How can a small helical protein grip a site made largely of loops, where glycines and polar groups lie among a few hydrophobic side chains? Any polar group it covers gives up water, a cost that interactions across the interface must repay. This was the problem posed to a 63-residue minibinder by a DUF4440 domain-containing protein from Hyphomicrobiales. Nothing here was measured; structures and outcomes alike are predictions.

Target sequence: MCKSLRMVLAAMLIACASASVTSAQTVTEVDQRLDELFGAHKQYRAFLEQLQKAIAADDRQAVAAMVDYPFETRIGGKKVRIRDKKRFVADYGKIITRKIKDAVAKQRYEDLFANWQGVMIGDGEIWFSGIGGNDTVKIIAVNN

Starting binder: QEFTESEIEYRRQMLLDMLEEVNEAYGLSEEDLAELREAVSRVKNMEASNEVRQRVRKLVAAQ

A model of the two together, with the target as the first chain:
């Protein structure tokens, strides 16, 4: 059972998997949670669908366009700061690993976890969040 | 698009609750916390709200 704020924030990238005795969520419950947190849900649902399509196609440019720069990630176990789309595309396979692709491919909308930081895919492999007005949603973390 | 008055109150309180949680977890400096609380006090739309969340997220990530 995840109780502490440190666990939540230290796992900005990892949800507290046992925080809830709740069973599986419905699509409506996820819609409502996202509305409560962010004032919208359609943009997040669309973002998940677009991300799944882009990754399945290995469309490096499309995925790169979905990222908020700069961000830190790991390449070969070392922290690396990815400053822009060029770097992201150049290192695509090292950033968007098989682990990331599998997590994105199997993610169902009704299984999404969300908190004040954003929306989590899988066990925290990807986080995405609104970063401005007019429904701008971007990837904010990649935990490969 | 600006929030209504009741939505402003709700959104600012949600952000203040977030700041308290972040401070307990990471021990933000008094200067950072004061600046963030002031930024929350100016939130009037979702863009400003998202900017506060993004600022906090990046501050935490830099630690």
């Amino acid at each position: 059972m995840c109780k502490s704020l440190r666990m939540v924030l230290a796992a900005m990238l990892i949800a507290c998997a046992s925080a809830s005795v709740t069973s599986a969520q419905t699509v409506t419950e996820v819609d409502q949670r996202l509305d409560e947190l962010f004032g919208a849900h359609k943009q997040y649902r669309a973002f998940l669908e677009q991300l799944q399509k882009a990754i399945a196609a290995d469309d490096r440019q499309a995925v790169a366009a979905m990222v908020d720069y700069p961000f830190e990630t790991r390449i070969g176990g070392k922290k690396v700061r990815i400053r822009d789309k060029k770097r992201f595309v150049a290192d695509y396979g090292k950033i968007i690993t098989r682990k990331i692709k599998d997590a994105v491919a199997k993610q169902r909308y009704e299984d999404l976890f969300a908190n004040w930081q954003g929306v989590m895919i899988g066990d925290g492999e990807i986080w995405f969040s609104g970063i401005g007005g007019n429904d701008t949603v971007k990837i904010i973390a990649v935990n490969n | 698009q600006e929030f209504t008055e009741s939505e402003i109150e709700y959104r600012r309180q949600m952000l203040l609750d977030m700041l308290e949680e972040v401070n307990e977890a990471y021990g933000l400096s008094e200067e950072d916390l004061a600046e963030l609380r002031e930024a929350v006090s100016r939130v009037k739309n979702m863009e400003a709200s998202n900017e506060v969340r993004q600022r906090v997220r990046k501050l935490v990530a830099a630690q």

Each round made one substitution in the best design so far, the incumbent, and only an improvement was carried forward.

## Round 1: A61R

With A61R present, the binder's hold on the target was predicted to stay about the same. Ala61, in binder helix 3, had no steady partner, whereas arginine hydrogen-bonded to the backbone of target Ile140. The pose shifted, however, and binder Asn50 traded its backbone partner on the target from Gly132 to Phe38. Gains and losses may have cancelled.

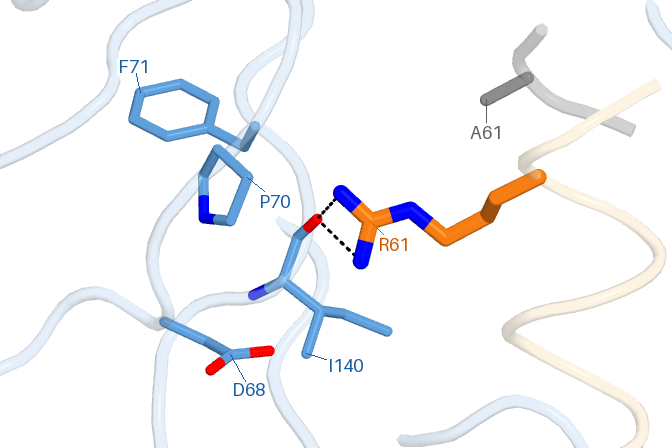
A61R near target Asp68, Pro70, Phe71 and Ile140, with the old side chain gray, the new one orange and target residues blue. These views use one predicted model apiece and draw its polar contacts as dashes; the text goes by what most predictions agree on, which may be fewer bonds.

## Round 2: Y26E

The Y26E variant's affinity was estimated to be close to the incumbent's. Neither the aromatic ring nor the carboxylate made lasting contact with the target from this position in helix 1.

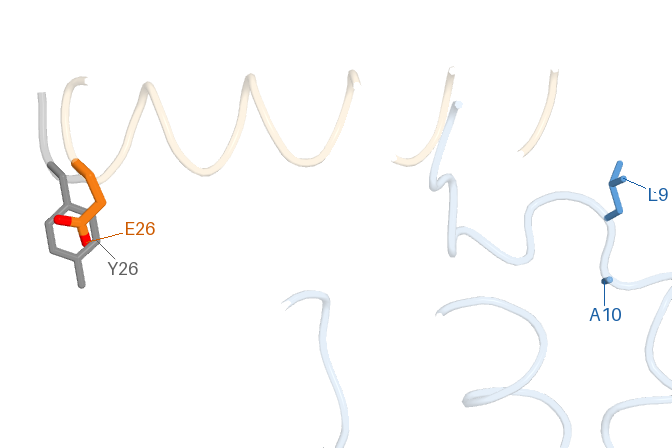
Y26E beside target Leu9 and Ala10.

## Round 3: R53I

Under R53I, predicted binding was impaired. Arg53, in helix 3, had rested against target Phe38 while hydrogen-bonding to Ser129 and the Trp116 backbone. The variant could not be placed reliably on the target. Isoleucine's short hydrocarbon side chain donates no hydrogen bonds, a likely reason for the loss.

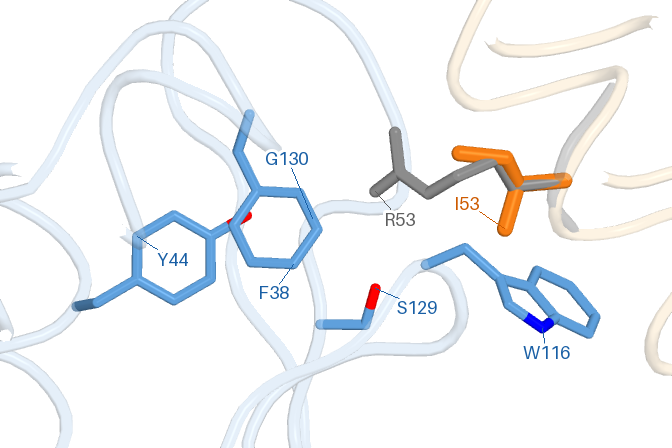
R53I laid onto the earlier pose, among target Phe38, Trp116, Ser129 and Gly130.

## Round 4: A25W

Set against the incumbent, A25W was essentially indistinguishable in computed binding. Ala25, in helix 1, had no stable contact with the target, and tryptophan found none either. A large ring generally needs a complementary surface to be useful.

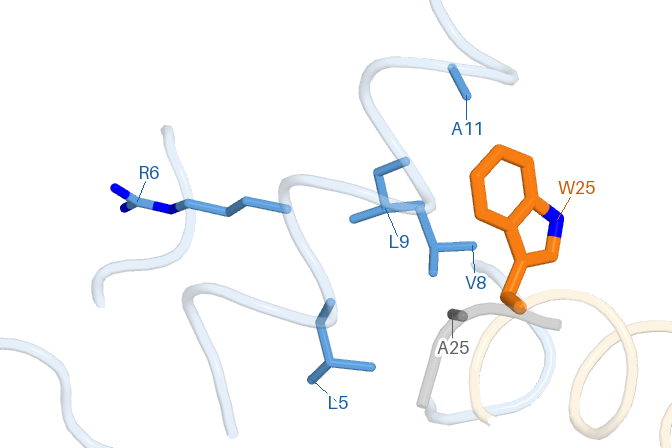
A25W near target Leu5, Arg6, Val8 and Leu9.

## Round 5: N50S

The N50S mutant was expected to bind less avidly than the incumbent. Asn50, in helix 3, had lain against target Gly130 and Ile131 and hydrogen-bonded to the Gly132 backbone. No dependable pose emerged with serine, which is polar but perhaps too short to reproduce the amide's fit.

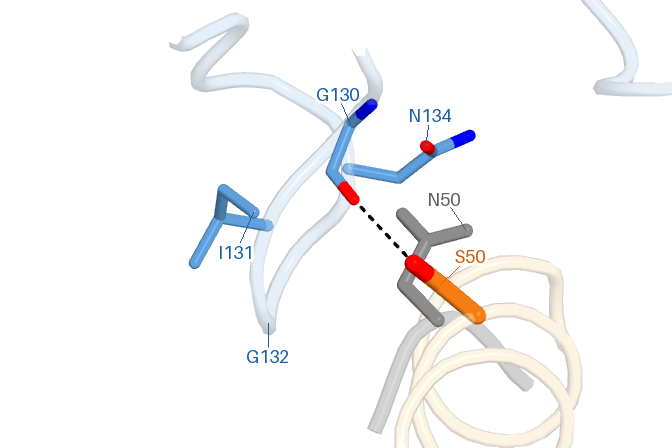
N50S beside target Gly130, Ile131 and Gly132.

## Round 6: A25F

The predicted effect of A25F on binding was roughly null. Unlike alanine, phenylalanine leaned on target Ser4 and Met7, and in the shifted pose binder Arg57 hydrogen-bonded to the backbone of target Gln117. These additions evidently counted for little.

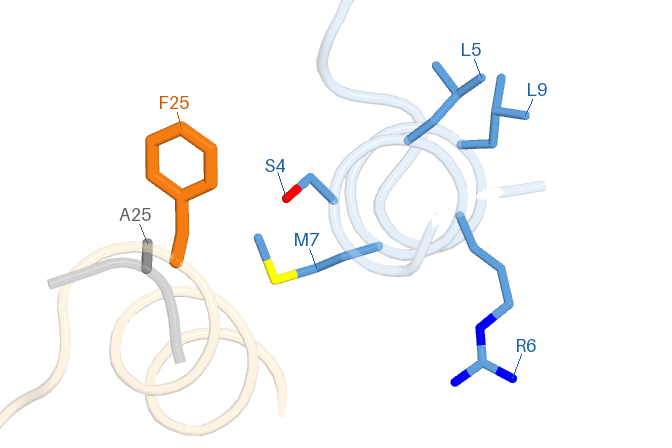
A25F near target Ser4, Leu5 and Met7.

## Round 7: N50Q

With N50Q in place, the binder's hold was predicted to loosen. Glutamine kept the amide but added a methylene, and the fit along target Gly130 to Gly132 gave way to an uncertain pose. Together with serine, this suggested that the position of the polar group mattered as well as its chemistry.

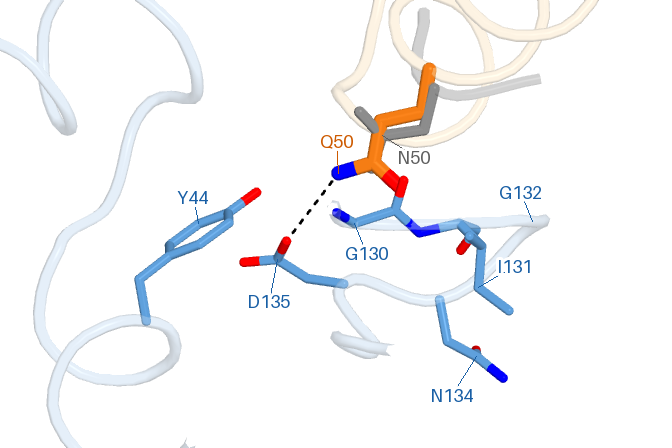
N50Q among target Tyr44, Gly130, Ile131 and Gly132.

## Round 8: Y26T

The estimated affinity of Y26T was about that of the incumbent. Threonine, like tyrosine, had no steady target partner, and new packing between binder Arg11 and target Glu36 brought no clear benefit. The starting design remained the incumbent.

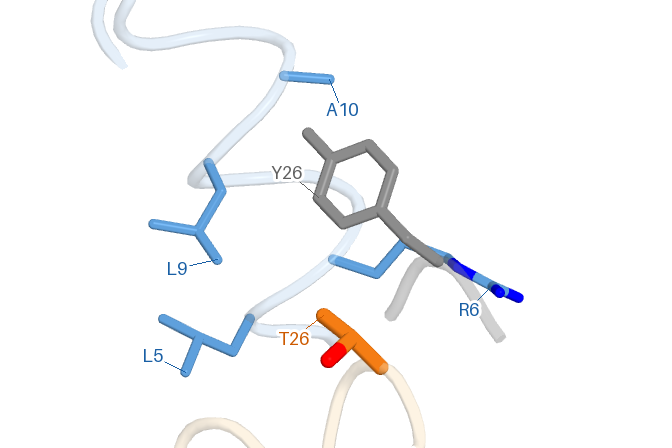
Y26T near target Leu5, Arg6, Leu9 and Ala10.

## Round 9: M14L

Under M14L, predicted binding improved, and the variant became the incumbent. Met14, in helix 1, had packed against target Leu37, while leucine only grazed target Glu36. Elsewhere, binder Gln54 gained a hydrogen bond to target Ser129. That bond may have helped, as may a less flexible hydrophobic side chain, but the local contacts alone did not explain the gain.

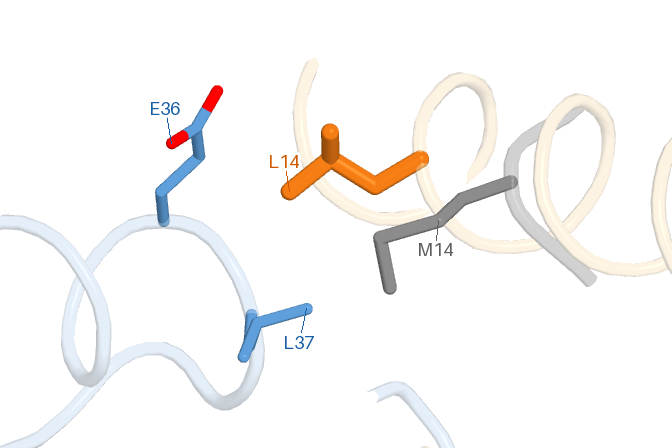
M14L beside target Glu36 and Leu37.

## Round 10: R53L

Compared with the incumbent, R53L was far inferior in computed binding. Arginine had packed against target Phe38 and Trp116 and hydrogen-bonded to Ser129 and the Gly130 backbone; with leucine, the binder's placement was unresolved. As with isoleucine, hydrocarbon alone apparently could not replace a long stem ending in hydrogen-bond donors.

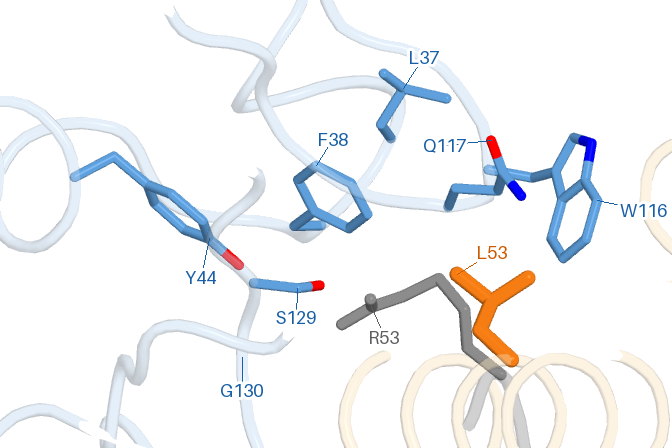
R53L among target Phe38, Trp116, Ser129 and Gly130.

## Round 11: E9A

The E9A mutant was expected to bind more avidly, and the substitution was kept alongside M14L. The pose shifted, but neither residue at this helix 1 position steadily touched the target, so the contacts offered no explanation. Alanine's high helix propensity or the removal of a negative charge might have contributed.

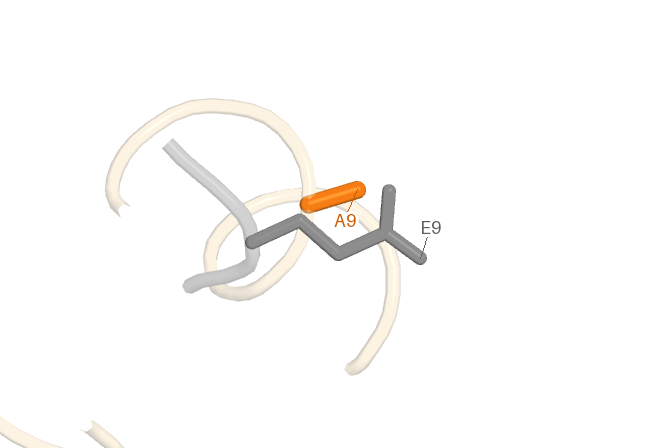
E9A, with no target residue close enough to draw.

## Round 12: R11I

The predicted effect of R11I on binding was strongly unfavorable. From helix 1, Arg11 had hydrogen-bonded to the backbone of target Asp35, Glu36 and Leu37, and the variant had no trustworthy pose. Those target residues lie near the end of a helix, where free carbonyls typically welcome a positively charged donor, something isoleucine cannot supply.

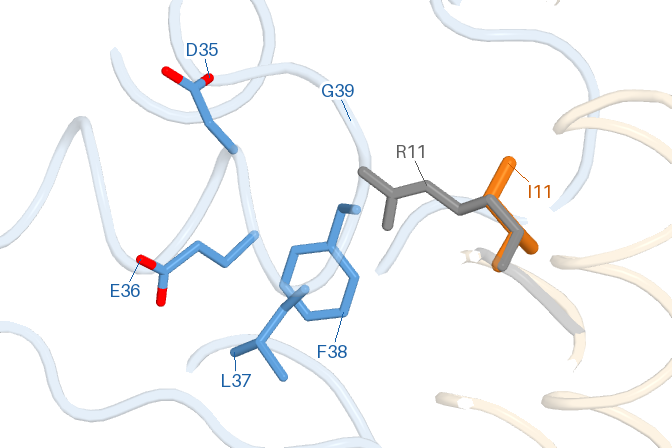
R11I laid onto the earlier pose, beside target Asp35 through Gly39.

## Round 13: L14F

With L14F present, the binder's hold was predicted to tighten, and phenylalanine replaced leucine in the incumbent. Where leucine had merely brushed target Glu36, the ring packed against Glu36 and Leu37. The pose shifted, moving binder Met46 from target Phe38 to Gly39. The progression from methionine through leucine to phenylalanine suggested a preference for less flexible hydrophobic groups, with the ring adding surface.

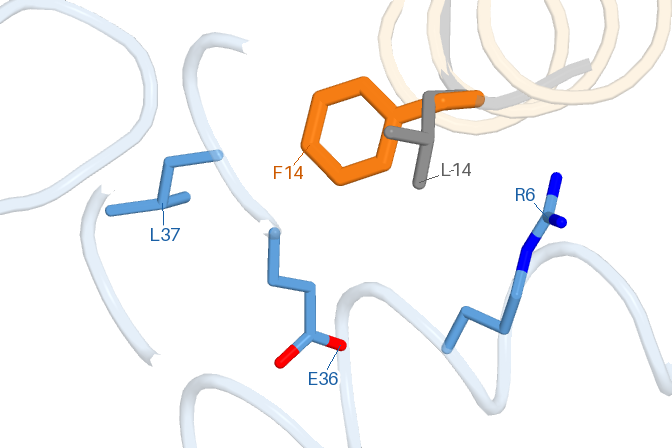
L14F near target Arg6, Glu36 and Leu37, with the old binder laid onto the new pose.

## Round 14: R11Y

The R11Y variant's affinity was estimated to be far below the incumbent's. Arginine had bonded to the backbone of target Asp35, Glu36 and Leu37 and rested on Phe38. Tyrosine kept only the Asp35 bond and added one to the Gly39 backbone. Among other changes in the shifted pose, binder Phe14 reached target Trp116, but binder Arg53 lost its bond to target Gly130. A neutral hydroxyl seemed a poor substitute for the charged, multipronged guanidinium.

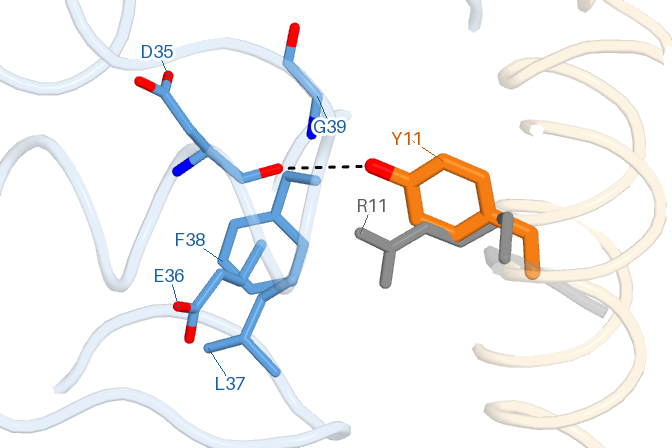
R11Y beside target Asp35 through Gly39.

## Round 15: V52I

Under V52I, modelled binding improved, and the substitution joined E9A and Phe14 in the incumbent. Neither valine nor isoleucine at this helix 3 position had a lasting target contact, leaving the gain unexplained at the interface. The added carbon might have improved packing within the binder.

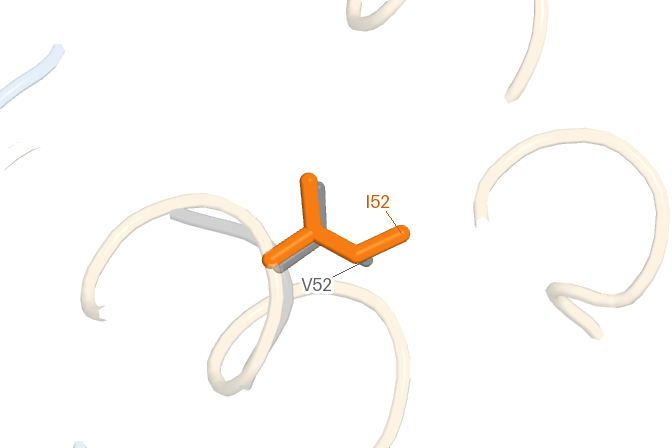
V52I, with no target residue near enough to show.

## Round 16: R53A

Set against the incumbent, R53A was far inferior in predicted binding. Truncation removed the atoms that had met target Phe38 and bonded to Ser129 and the backbone of Trp116 and Gly130, and no reliable pose remained. Since a small side chain also fared badly, the losses with isoleucine and leucine probably reflected arginine's absence more than their own bulk.

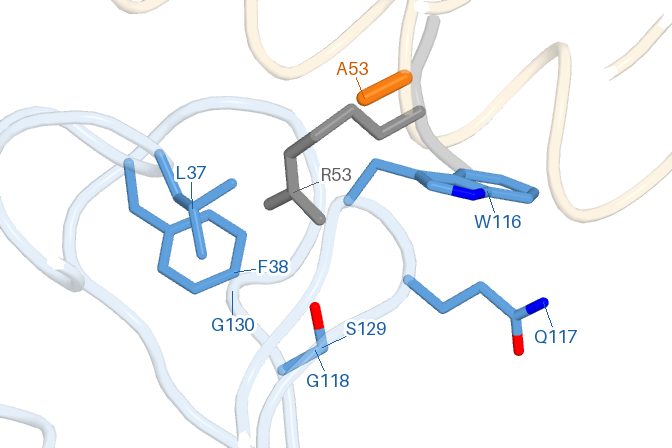
R53A among target Phe38, Trp116, Ser129 and Gly130.

## Round 17: E47N

The E47N mutant was expected to bind less avidly than the incumbent. Glu47, in helix 3, had lain across target Gly132 and Gly133, whereas the shorter asparagine only skimmed Gly133. The shifted pose brought new hydrogen bonds elsewhere, but binder Arg11 lost those to target Asp35 and Leu37. Glutamate's reach may have helped seat the whole binder.

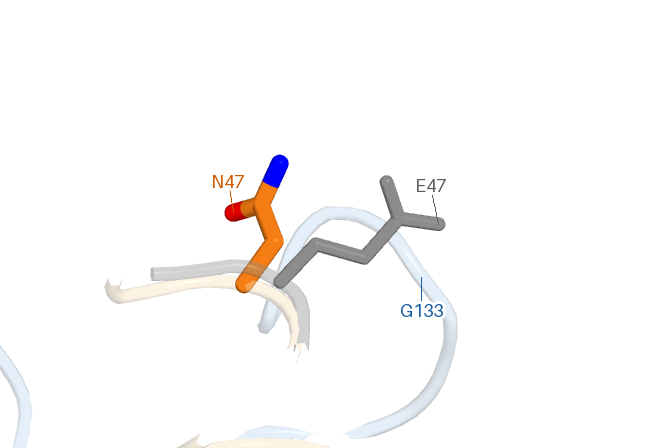
E47N beside target Gly133, with the old binder laid onto the new pose.

## Round 18: N50H

The computed effect of N50H on binding was strongly unfavorable. Histidine retained packing against target Gly130 and Ile131 and extended it to Phe38 and Gly132, but lost asparagine's hydrogen bond to the Gly132 backbone. Binder Arg11 also lost its bond to target Asp35. Broader packing apparently could not make up for a well-placed amide.

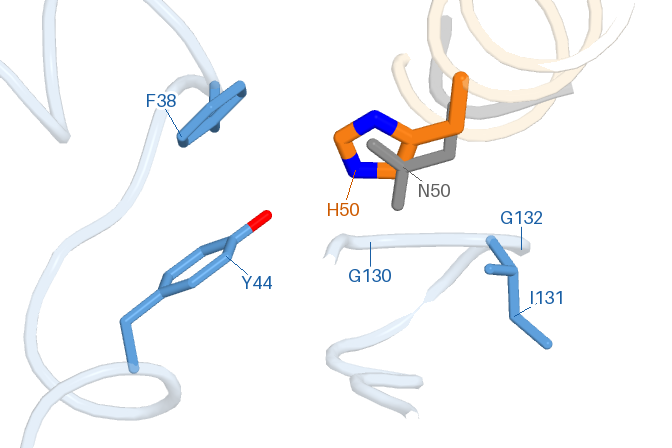
N50H among target Phe38, Gly130, Ile131 and Gly132.

## What the target asks of a binder

The best design was the incumbent from round 15. It carried E9A, M14F (by way of leucine) and V52I, and was predicted, with a confidently modelled interface, to bind far better than the start.

Final binder: QEFTESEIAYRRQFLLDMLEEVNEAYGLSEEDLAELREAVSRVKNMEASNEIRQRVRKLVAAQ

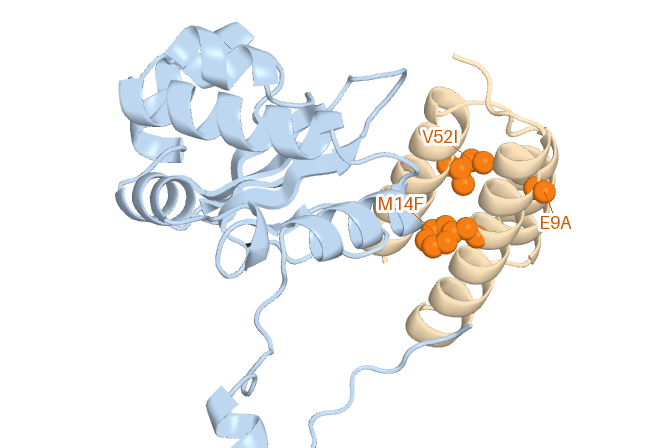
The final complex, with the target pale blue, the binder pale orange and the side chains changed by E9A, M14F and V52I as orange spheres.

Above all, the predictions favored side chains that hydrogen-bond to the target's backbone. Binder Arg11 engaged target Asp35 to Leu37, binder Asn50 met target Gly132, and binder Arg53 linked target Trp116 and Gly130 while also bonding to Ser129. Every replacement tried at these positions weakened predicted binding, so the choices to avoid were isoleucine or tyrosine at 11, shorter, longer or ring-bearing polar residues at 50, and aliphatic residues at 53.

Around these anchors, the predictions favored phenylalanine at binder position 14 against target Leu37, and glutamate over asparagine at 47 along the target's glycine-rich loop. Binder Met18, Val22 and Val56 gave target Trp116 hydrophobic cover, although they were never varied. Away from the interface, alanine at binder position 9 and isoleucine at 52 were preferred, whereas changes at 25, 26 and 61 brought no clear gain. Extra contact was no guarantee of better predicted binding, least of all when it came at the expense of the anchors' hydrogen bonds.